User: A phenylalanine sits on a strand of this alphaproteobacterial acyl-CoA thioesterase, with a helical patch nearby. How does a minibinder meet that site?
The target: MWKPTDAPVNSPVFSHEIRVTWGDCDPAQIAYTGRIPYWALESIDAWWEHSAGLDWYALNVDRAIGTPFVHMTLDFSAPITPRHTLRCQVALLKLGVRSIRHSVTGFQDATQCFKGEFVSVFVDTKTFTSRRPPDDLVKIFRALQSAPIAEGKA
The starting binder: GEEVIEVVFETHSPNALDRALDFADFLFSLLYRDGDFKKVRITIDIDARRDEKTGEILFIVRIKVEARN

In silico complex, binder last:
Amino acid sequence: MWKPTDAPVNSPVFSHEIRVTWGDCDPAQIAYTGRIPYWALESIDAWWEHSAGLDWYALNVDRAIGTPFVHMTLDFSAPITPRHTLRCQVALLKLGVRSIRHSVTGFQDATQCFKGEFVSVFVDTKTFTSRRPPDDLVKIFRALQSAPIAEGKA
Amino acid sequence: GEEVIEVVFETHSPNALDRALDFADFLFSLLYRDGDFKKVRITIDIDARRDEKTGEILFIVRIKVEARN
């Protein structure tokens, strides 16, 4: 039974599982570092589907809204290996006026392997100009930010 | 103990993020392959400007890789 005992990023925390395969790793059985950002991005995509009912495909194709990334940080603290599931915990840190910030923290068992923060901006895909998120998404994301950890710190 | 590499480049390619991630991975490999695991931070910033004359979008990519022993 899992429960958060540390002060995590804003609740709720969504978890996305990545299977780390032989092909993801070098001969020393350590995952190529170039995989890690894409695993984080895959996890944010899954977060969108879970939290808003819209993955990036639907957001771009059905709603004509893009969320290109403008800033990210990745802190690597332990190697990622095969035979263990990589659990990527995704949290919404902040909804800005035209932007959204997430964290992704990757674990194998109890070991934190990486932590990243990712800022993307909302754009109209036809014009590639910034825009505000639509009201239905704002309502969803504001509800996520006002949950019990209300301090709002990233 | 602390090493920092910073790179800035510009591109009209809509694949600016992919290029940034590939280059960040290359820079990381330069720092990581000394045989000891290091704590490493990668920072990527991508700005976009529209060229008023051509309408083309120019992406300005900044990458910083920091490693600590």

Reply: The binder's second strand pairs with the target's strand from Val70 to that phenylalanine, Phe76. Its helix covers target residues Thr33 to Tyr38, and its third strand reaches the target's Phe128. All structures and binding effects here are predictions from computer models, not measurements. Substitutions are always in the binder, and the residues they contact belong to the target.

User: What does Leu17Val/Asp25Leu/Phe28Leu do? Leu17 grazes Leu41, Phe69 and Met72, Asp25 hydrogen-bonds to the Gly34 backbone, and Phe28 rests against Thr33 and Phe76.

Reply: The set is predicted to be neutral, so the starting design remains the current lead. Val17 meets Met72, Leu25 trades the hydrogen bond for contact with Thr33 and Gly34, and Leu28 only brushes its partners. New packing may offset the losses.

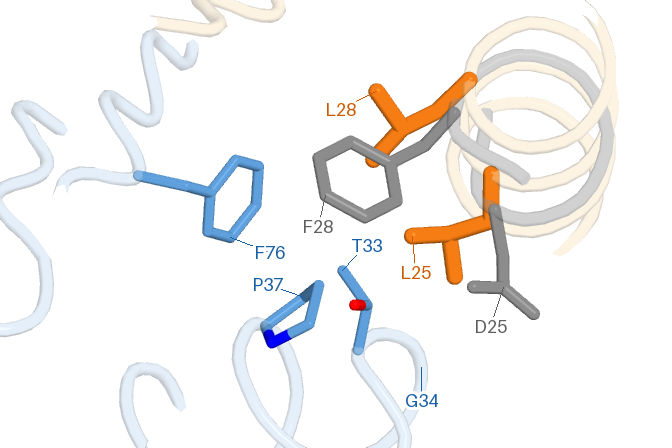
Asp25Leu/Phe28Leu near Thr33, Gly34 and Phe76, with old side chains gray, new ones orange and target residues blue. In every panel, a dashed line is a polar contact in that particular model; a bond that most other predictions lack is treated as absent in the text.

User: And Leu21Trp/Phe37Thr/Arg41Ile? Leu21 touches Pro37 and Tyr38, Phe37 lies along Ser77 to Pro79, and Arg41 forms a salt bridge with Asp75.

Reply: Predicted affinity falls sharply. The model cannot place this binder reliably, so its contacts are unknown. Crowding by tryptophan and loss of the salt bridge are both plausible causes.

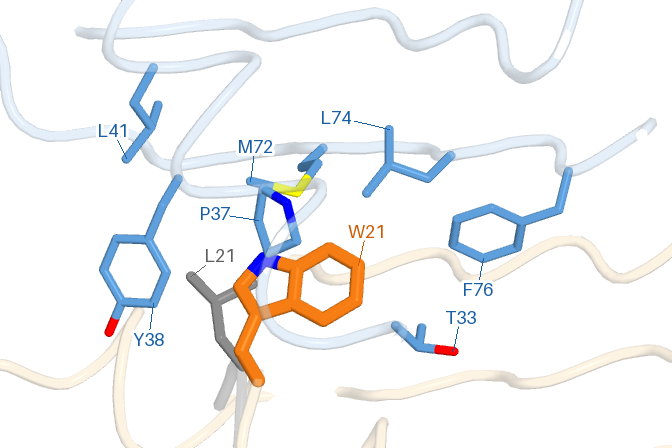
Leu21Trp among the target's Pro37, Tyr38, Leu41 and Met72.

User: What about Asp25Asn/Phe28Leu/Ile42Lys? Asp25 binds Gly34, Phe28 touches Thr33 and Phe76, and Ile42 contacts Phe76 while pairing with the Leu74 backbone.

Reply: This is predicted to be strongly deleterious. The binder shifts: Lys42 pairs with Phe76 instead, Asn25 bonds to Asp26 and Thr33, and the binder's Leu21 leaves Pro37 and Tyr38. Leu28 keeps its partners. A charge at the hydrophobic position 42 may disturb the strand alignment.

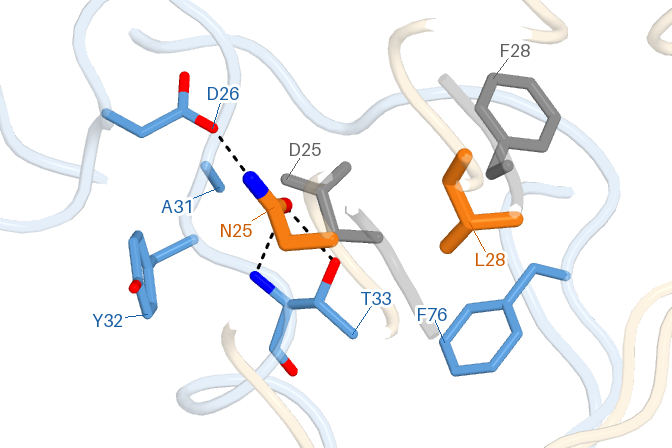
Asp25Asn/Phe28Leu near the target's Asp26, Thr33 and Phe76, with the old binder laid onto the new pose.

User: How does Ile42Tyr/Ile44Ala/Ala48Glu fare? Ile42 touches Phe76, Ile44 sits against Met72, and Ala48 skims Phe128.

Reply: It is predicted to impair binding severely. Tyr42 contacts Met72 and Leu74 rather than Phe76, Ala44 keeps only its backbone bond, and Glu48 finds no partner. The binder's Arg50 also loses its bond to Thr127. Backbone pairing at 42 and 44 survives, so side-chain fit probably matters too.

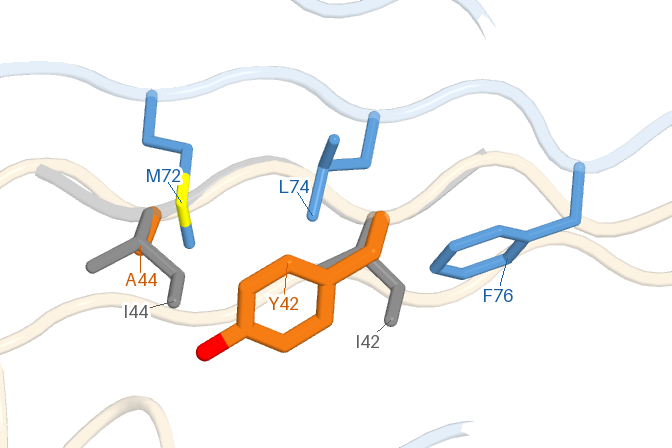
Ile42Tyr/Ile44Ala beside the target's Met72, Leu74 and Phe76.

User: What happens with Phe37Tyr/Ile44Leu/Phe59Glu? Those residues contact the Ser77 to Pro79 loop, Met72 and Phe128, respectively.

Reply: Predicted affinity falls. Leu44 still meets Met72, but Tyr37 and Glu59 make no lasting contact, and the bond from Arg50 to Thr127 goes. Losing aromatic packing at both ends of the interface could explain it.

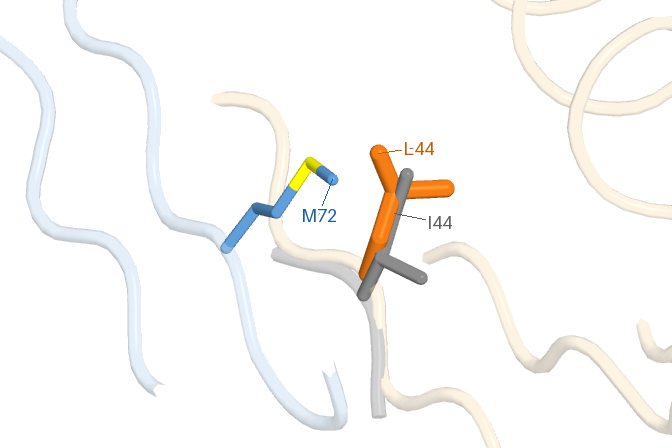
Ile44Leu next to the target's Met72.

User: And Phe37Tyr/Ile42Val/Thr43His? Phe37 lies on that same loop, Ile42 against Phe76, and Thr43 against Thr73.

Reply: The combination is predicted to be highly deleterious. No dependable binding arrangement emerges, so contacts cannot explain the result or single out a substitution.

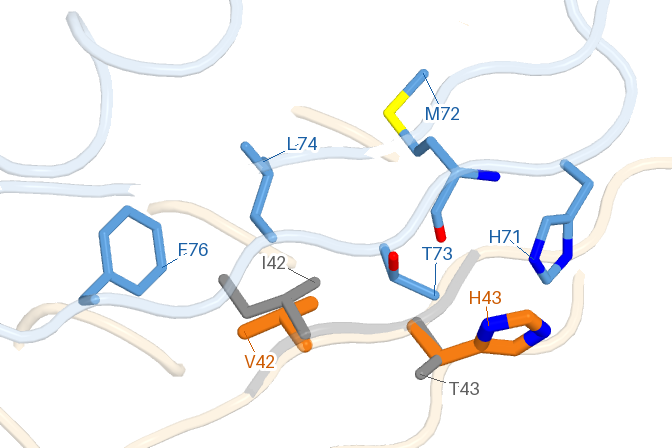
Ile42Val/Thr43His near the target's Thr73, Leu74 and Phe76, with the variant laid onto the earlier design's pose.

User: What of Lys38Tyr/Arg41Val/Ile44Leu? Lys38 grazes Phe76, Arg41 pairs with Asp75, and Ile44 touches Met72.

Reply: Here predicted affinity falls steeply. Tyr38 has no stable partner, and Leu44 keeps Met72. Val41 touches Asp75 but cannot balance its charge, and the binder's Lys39 takes up the salt bridge. That may be a poor replacement, or leucine may suit the strand less than the beta-branched isoleucine.

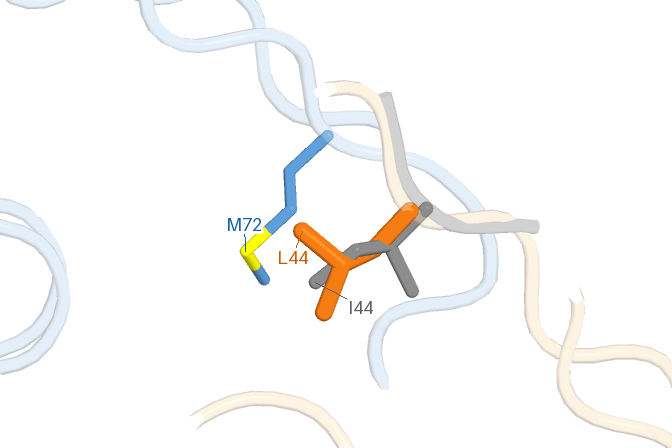
Ile44Leu alongside the target's Met72.

User: How about Leu21Ile/Tyr32Lys/Val40Ile? Leu21 touches Pro37 and Tyr38, Tyr32 has no regular partner, and Val40 lies against Phe76 and pairs with its backbone.

Reply: This design is predicted to improve binding and becomes the current lead, carrying all three substitutions forward. Both isoleucines keep the earlier contacts, and Lys32 adds none. A snugger hydrophobic fit is possible, but the contacts do not explain the gain.

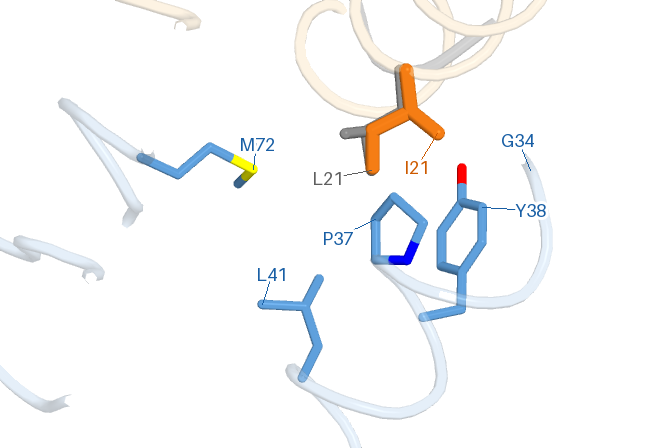
Leu21Ile near the target's Pro37, Tyr38 and Met72.

User: From there, what does Asp18Trp/Phe28Leu/Ile40Ala do? Asp18 hydrogen-bonds to Tyr38, Phe28 touches Thr33 and Phe76, and Ile40 contacts Phe76.

Reply: Predicted affinity holds about level, and the lead stands. Ala40 retains only the backbone bond, while Leu28 keeps Phe76. Trp18 settles against Tyr38 and Leu41, and the binder's Asp22 now bonds to Tyr38. Gains along the helix may balance the smaller side chains.

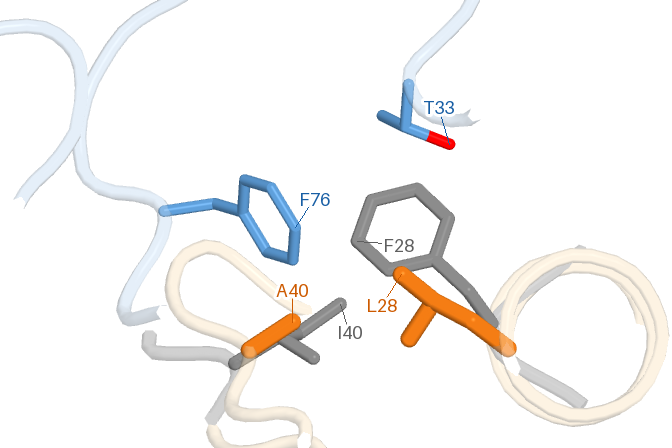
Ile40Ala/Phe28Leu beside the target's Thr33 and Phe76.

User: And Phe28Gln/Lys38Leu/Asp45Asn? Phe28 spans Thr33 and Phe76, Lys38 skims Phe76, and Asp45 hydrogen-bonds to His71.

Reply: These are predicted to be neutral together. Gln28 just brushes Thr33, Leu38 makes no lasting contact, and Asn45 preserves the His71 bond. Neither the ring at 28 nor the charge at 45 seems essential.

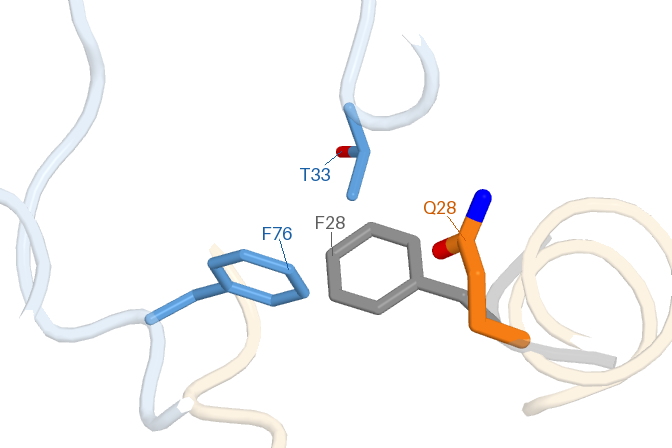
Phe28Gln near the target's Thr33 and Phe76.

User: What about Asp25Thr/Ile44Leu/Ile46Val? Asp25 bonds to Gly34, Ile44 touches Met72, and Ile46 pairs with the Val70 backbone.

Reply: The change is predicted to impair binding greatly. Thr25 contacts Thr33, Gly34 and Pro37 without the hydrogen bond, while Leu44 and Val46 keep their pairings. An earlier design tolerates losing that bond, so the recurring Leu44 is a suspect, though the contacts reveal no fault in it.

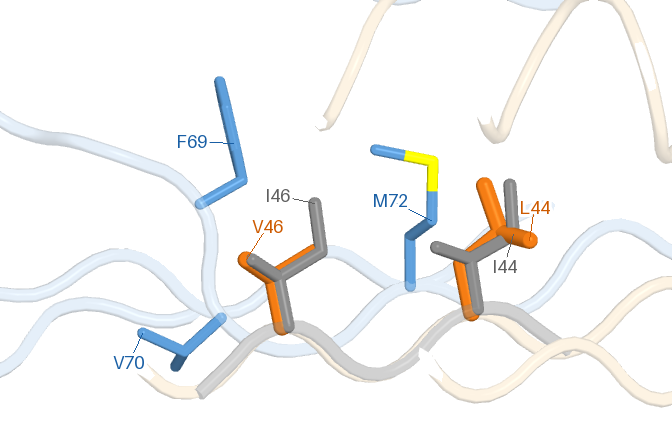
Ile44Leu/Ile46Val by the target's Phe69, Val70 and Met72.

User: How does Leu17Thr/Phe28Val/Phe59Tyr compare? Leu17 grazes Leu41, Phe69 and Met72, Phe28 touches Thr33 and Phe76, and Phe59 has no steady partner in the current lead.

Reply: Predicted affinity rises, making this the current lead with all three substitutions kept. Thr17 retains the light contacts, Val28 only skims Thr33, and Tyr59 rests against Phe128. The binder's Lys32 gains a hydrogen bond to Thr33, and Asp22 takes over from Asp18's side chain at Tyr38. The aromatic contact and new bonds may all contribute.

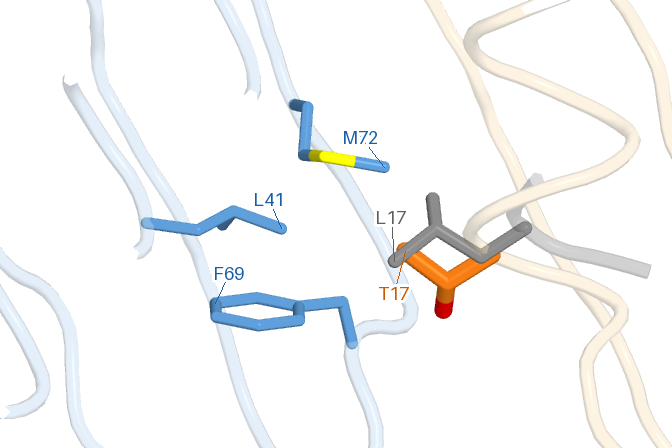
Leu17Thr near the target's Leu41, Phe69 and Met72.

User: What does Asp18Ser/Ala20Gly/Lys39Arg do? Asp18 bonds to Tyr38 through its backbone, Ala20 has no partner, and Lys39 brushes Phe76.

Reply: It is predicted to be neutral, leaving the lead unchanged. Ser18 keeps the bond and nestles against Tyr38, Gly20 touches nothing, and Arg39 grazes Phe76 and Ser77. A bond made by the backbone probably asks little of the side chain.

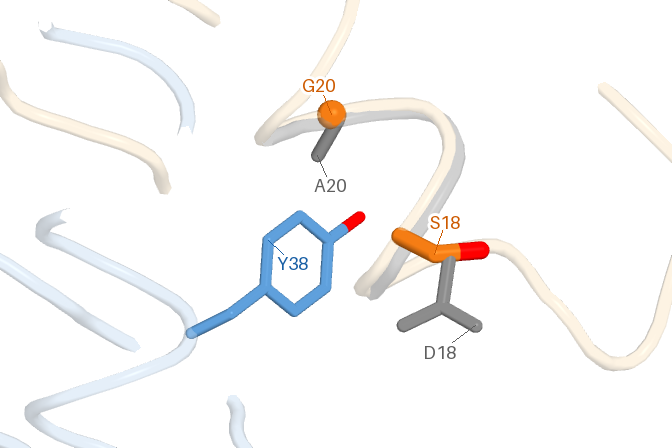
Asp18Ser/Ala20Gly with the target's Tyr38.

User: And Ile21Leu/Arg41Asp/Asp45Glu? Ile21 touches Pro37 and Tyr38, Arg41 contacts Thr73 and forms the Asp75 salt bridge, and Asp45 bonds to His71.

Reply: A large fall in affinity is predicted. Leu21 and Glu45 keep their partners, but Asp41 puts a negative charge beside Asp75. Repulsion is the likeliest cause, even though the binder's Lys39 again forms a salt bridge there.

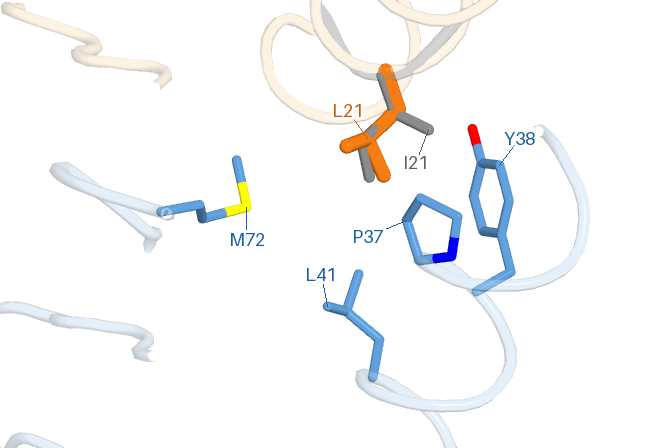
Ile21Leu among the target's Pro37, Tyr38 and Met72.

User: What about Glu3Arg/Lys38Ser/Lys39Arg? Glu3 has no partner, both lysines skim Phe76, and Lys38 also grazes Ser77.

Reply: Predicted affinity stays much the same. Arg3 makes no contact, Ser38 keeps the light ones, and Arg39 leans on Ser77. These positions seem too peripheral to matter much.

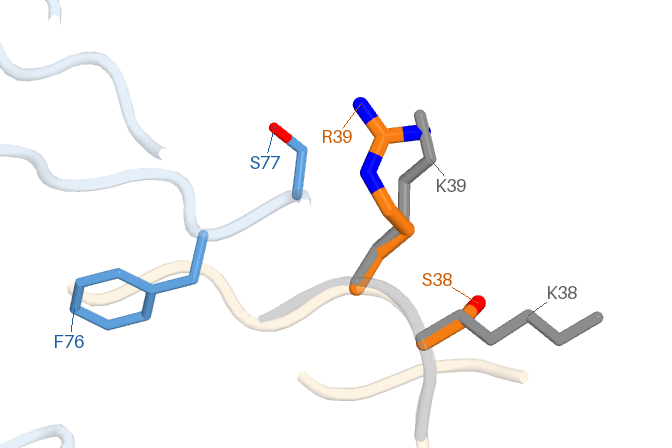
Lys39Arg/Lys38Ser beside the target's Phe76 and Ser77.

User: And Ile40Val/Thr43Ile/Arg68Ser? Ile40 touches Phe76, Thr43 touches Thr73, and Arg68 has no partner.

Reply: This set is predicted to be neutral. Val40 and Ile43 preserve their contacts, and Ser68 makes none. Swapping one beta-branched residue for another probably suits these two strand positions.

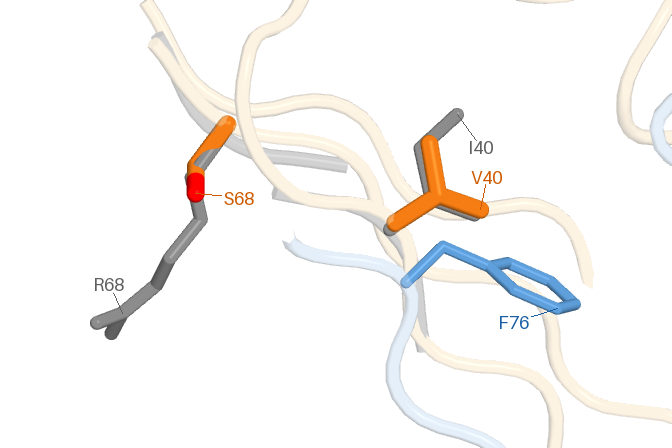
Ile40Val/Arg68Ser with the target's Phe76.

User: Which design comes out best, and what does this target want?

Reply: The best carries Leu17Thr/Leu21Ile/Phe28Val/Tyr32Lys/Val40Ile/Phe59Tyr. It has a confidently modelled interface and is predicted to bind better than the start.
Its sequence: GEEVIEVVFETHSPNATDRAIDFADFLVSLLKRDGDFKKIRITIDIDARRDEKTGEILYIVRIKVEARN

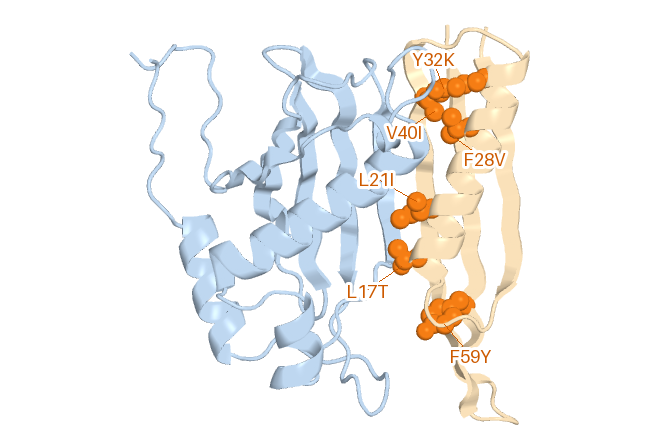
The whole final complex, with the target pale blue, the binder pale orange and side chains that differ from the start as orange spheres.

The predictions favor a binder strand whose residues 40, 42, 44 and 46 pair with the backbone of the target's Phe76, Leu74, Met72 and Val70. They favor isoleucine at 42 and 44, against Phe76 and Met72, and arginine at 41, opposite Asp75. Every design replacing one of those three has lower predicted affinity, although no substitution is tested alone.

Around that strand, the models prefer a medium hydrophobic residue at 21 for Pro37 and Tyr38, hydrogen-bonding side chains at 22, 32 and 45 for Tyr38, Thr33 and His71, and an aromatic ring at 59 for Phe128. Binder positions 18, 28, 39 and 40 accept varied side chains. The predictions argue against an acid at 41 or 59, a charge or ring at 42, tryptophan at 21, and replacing Phe37, and they caution against even the modest switch to leucine at 44.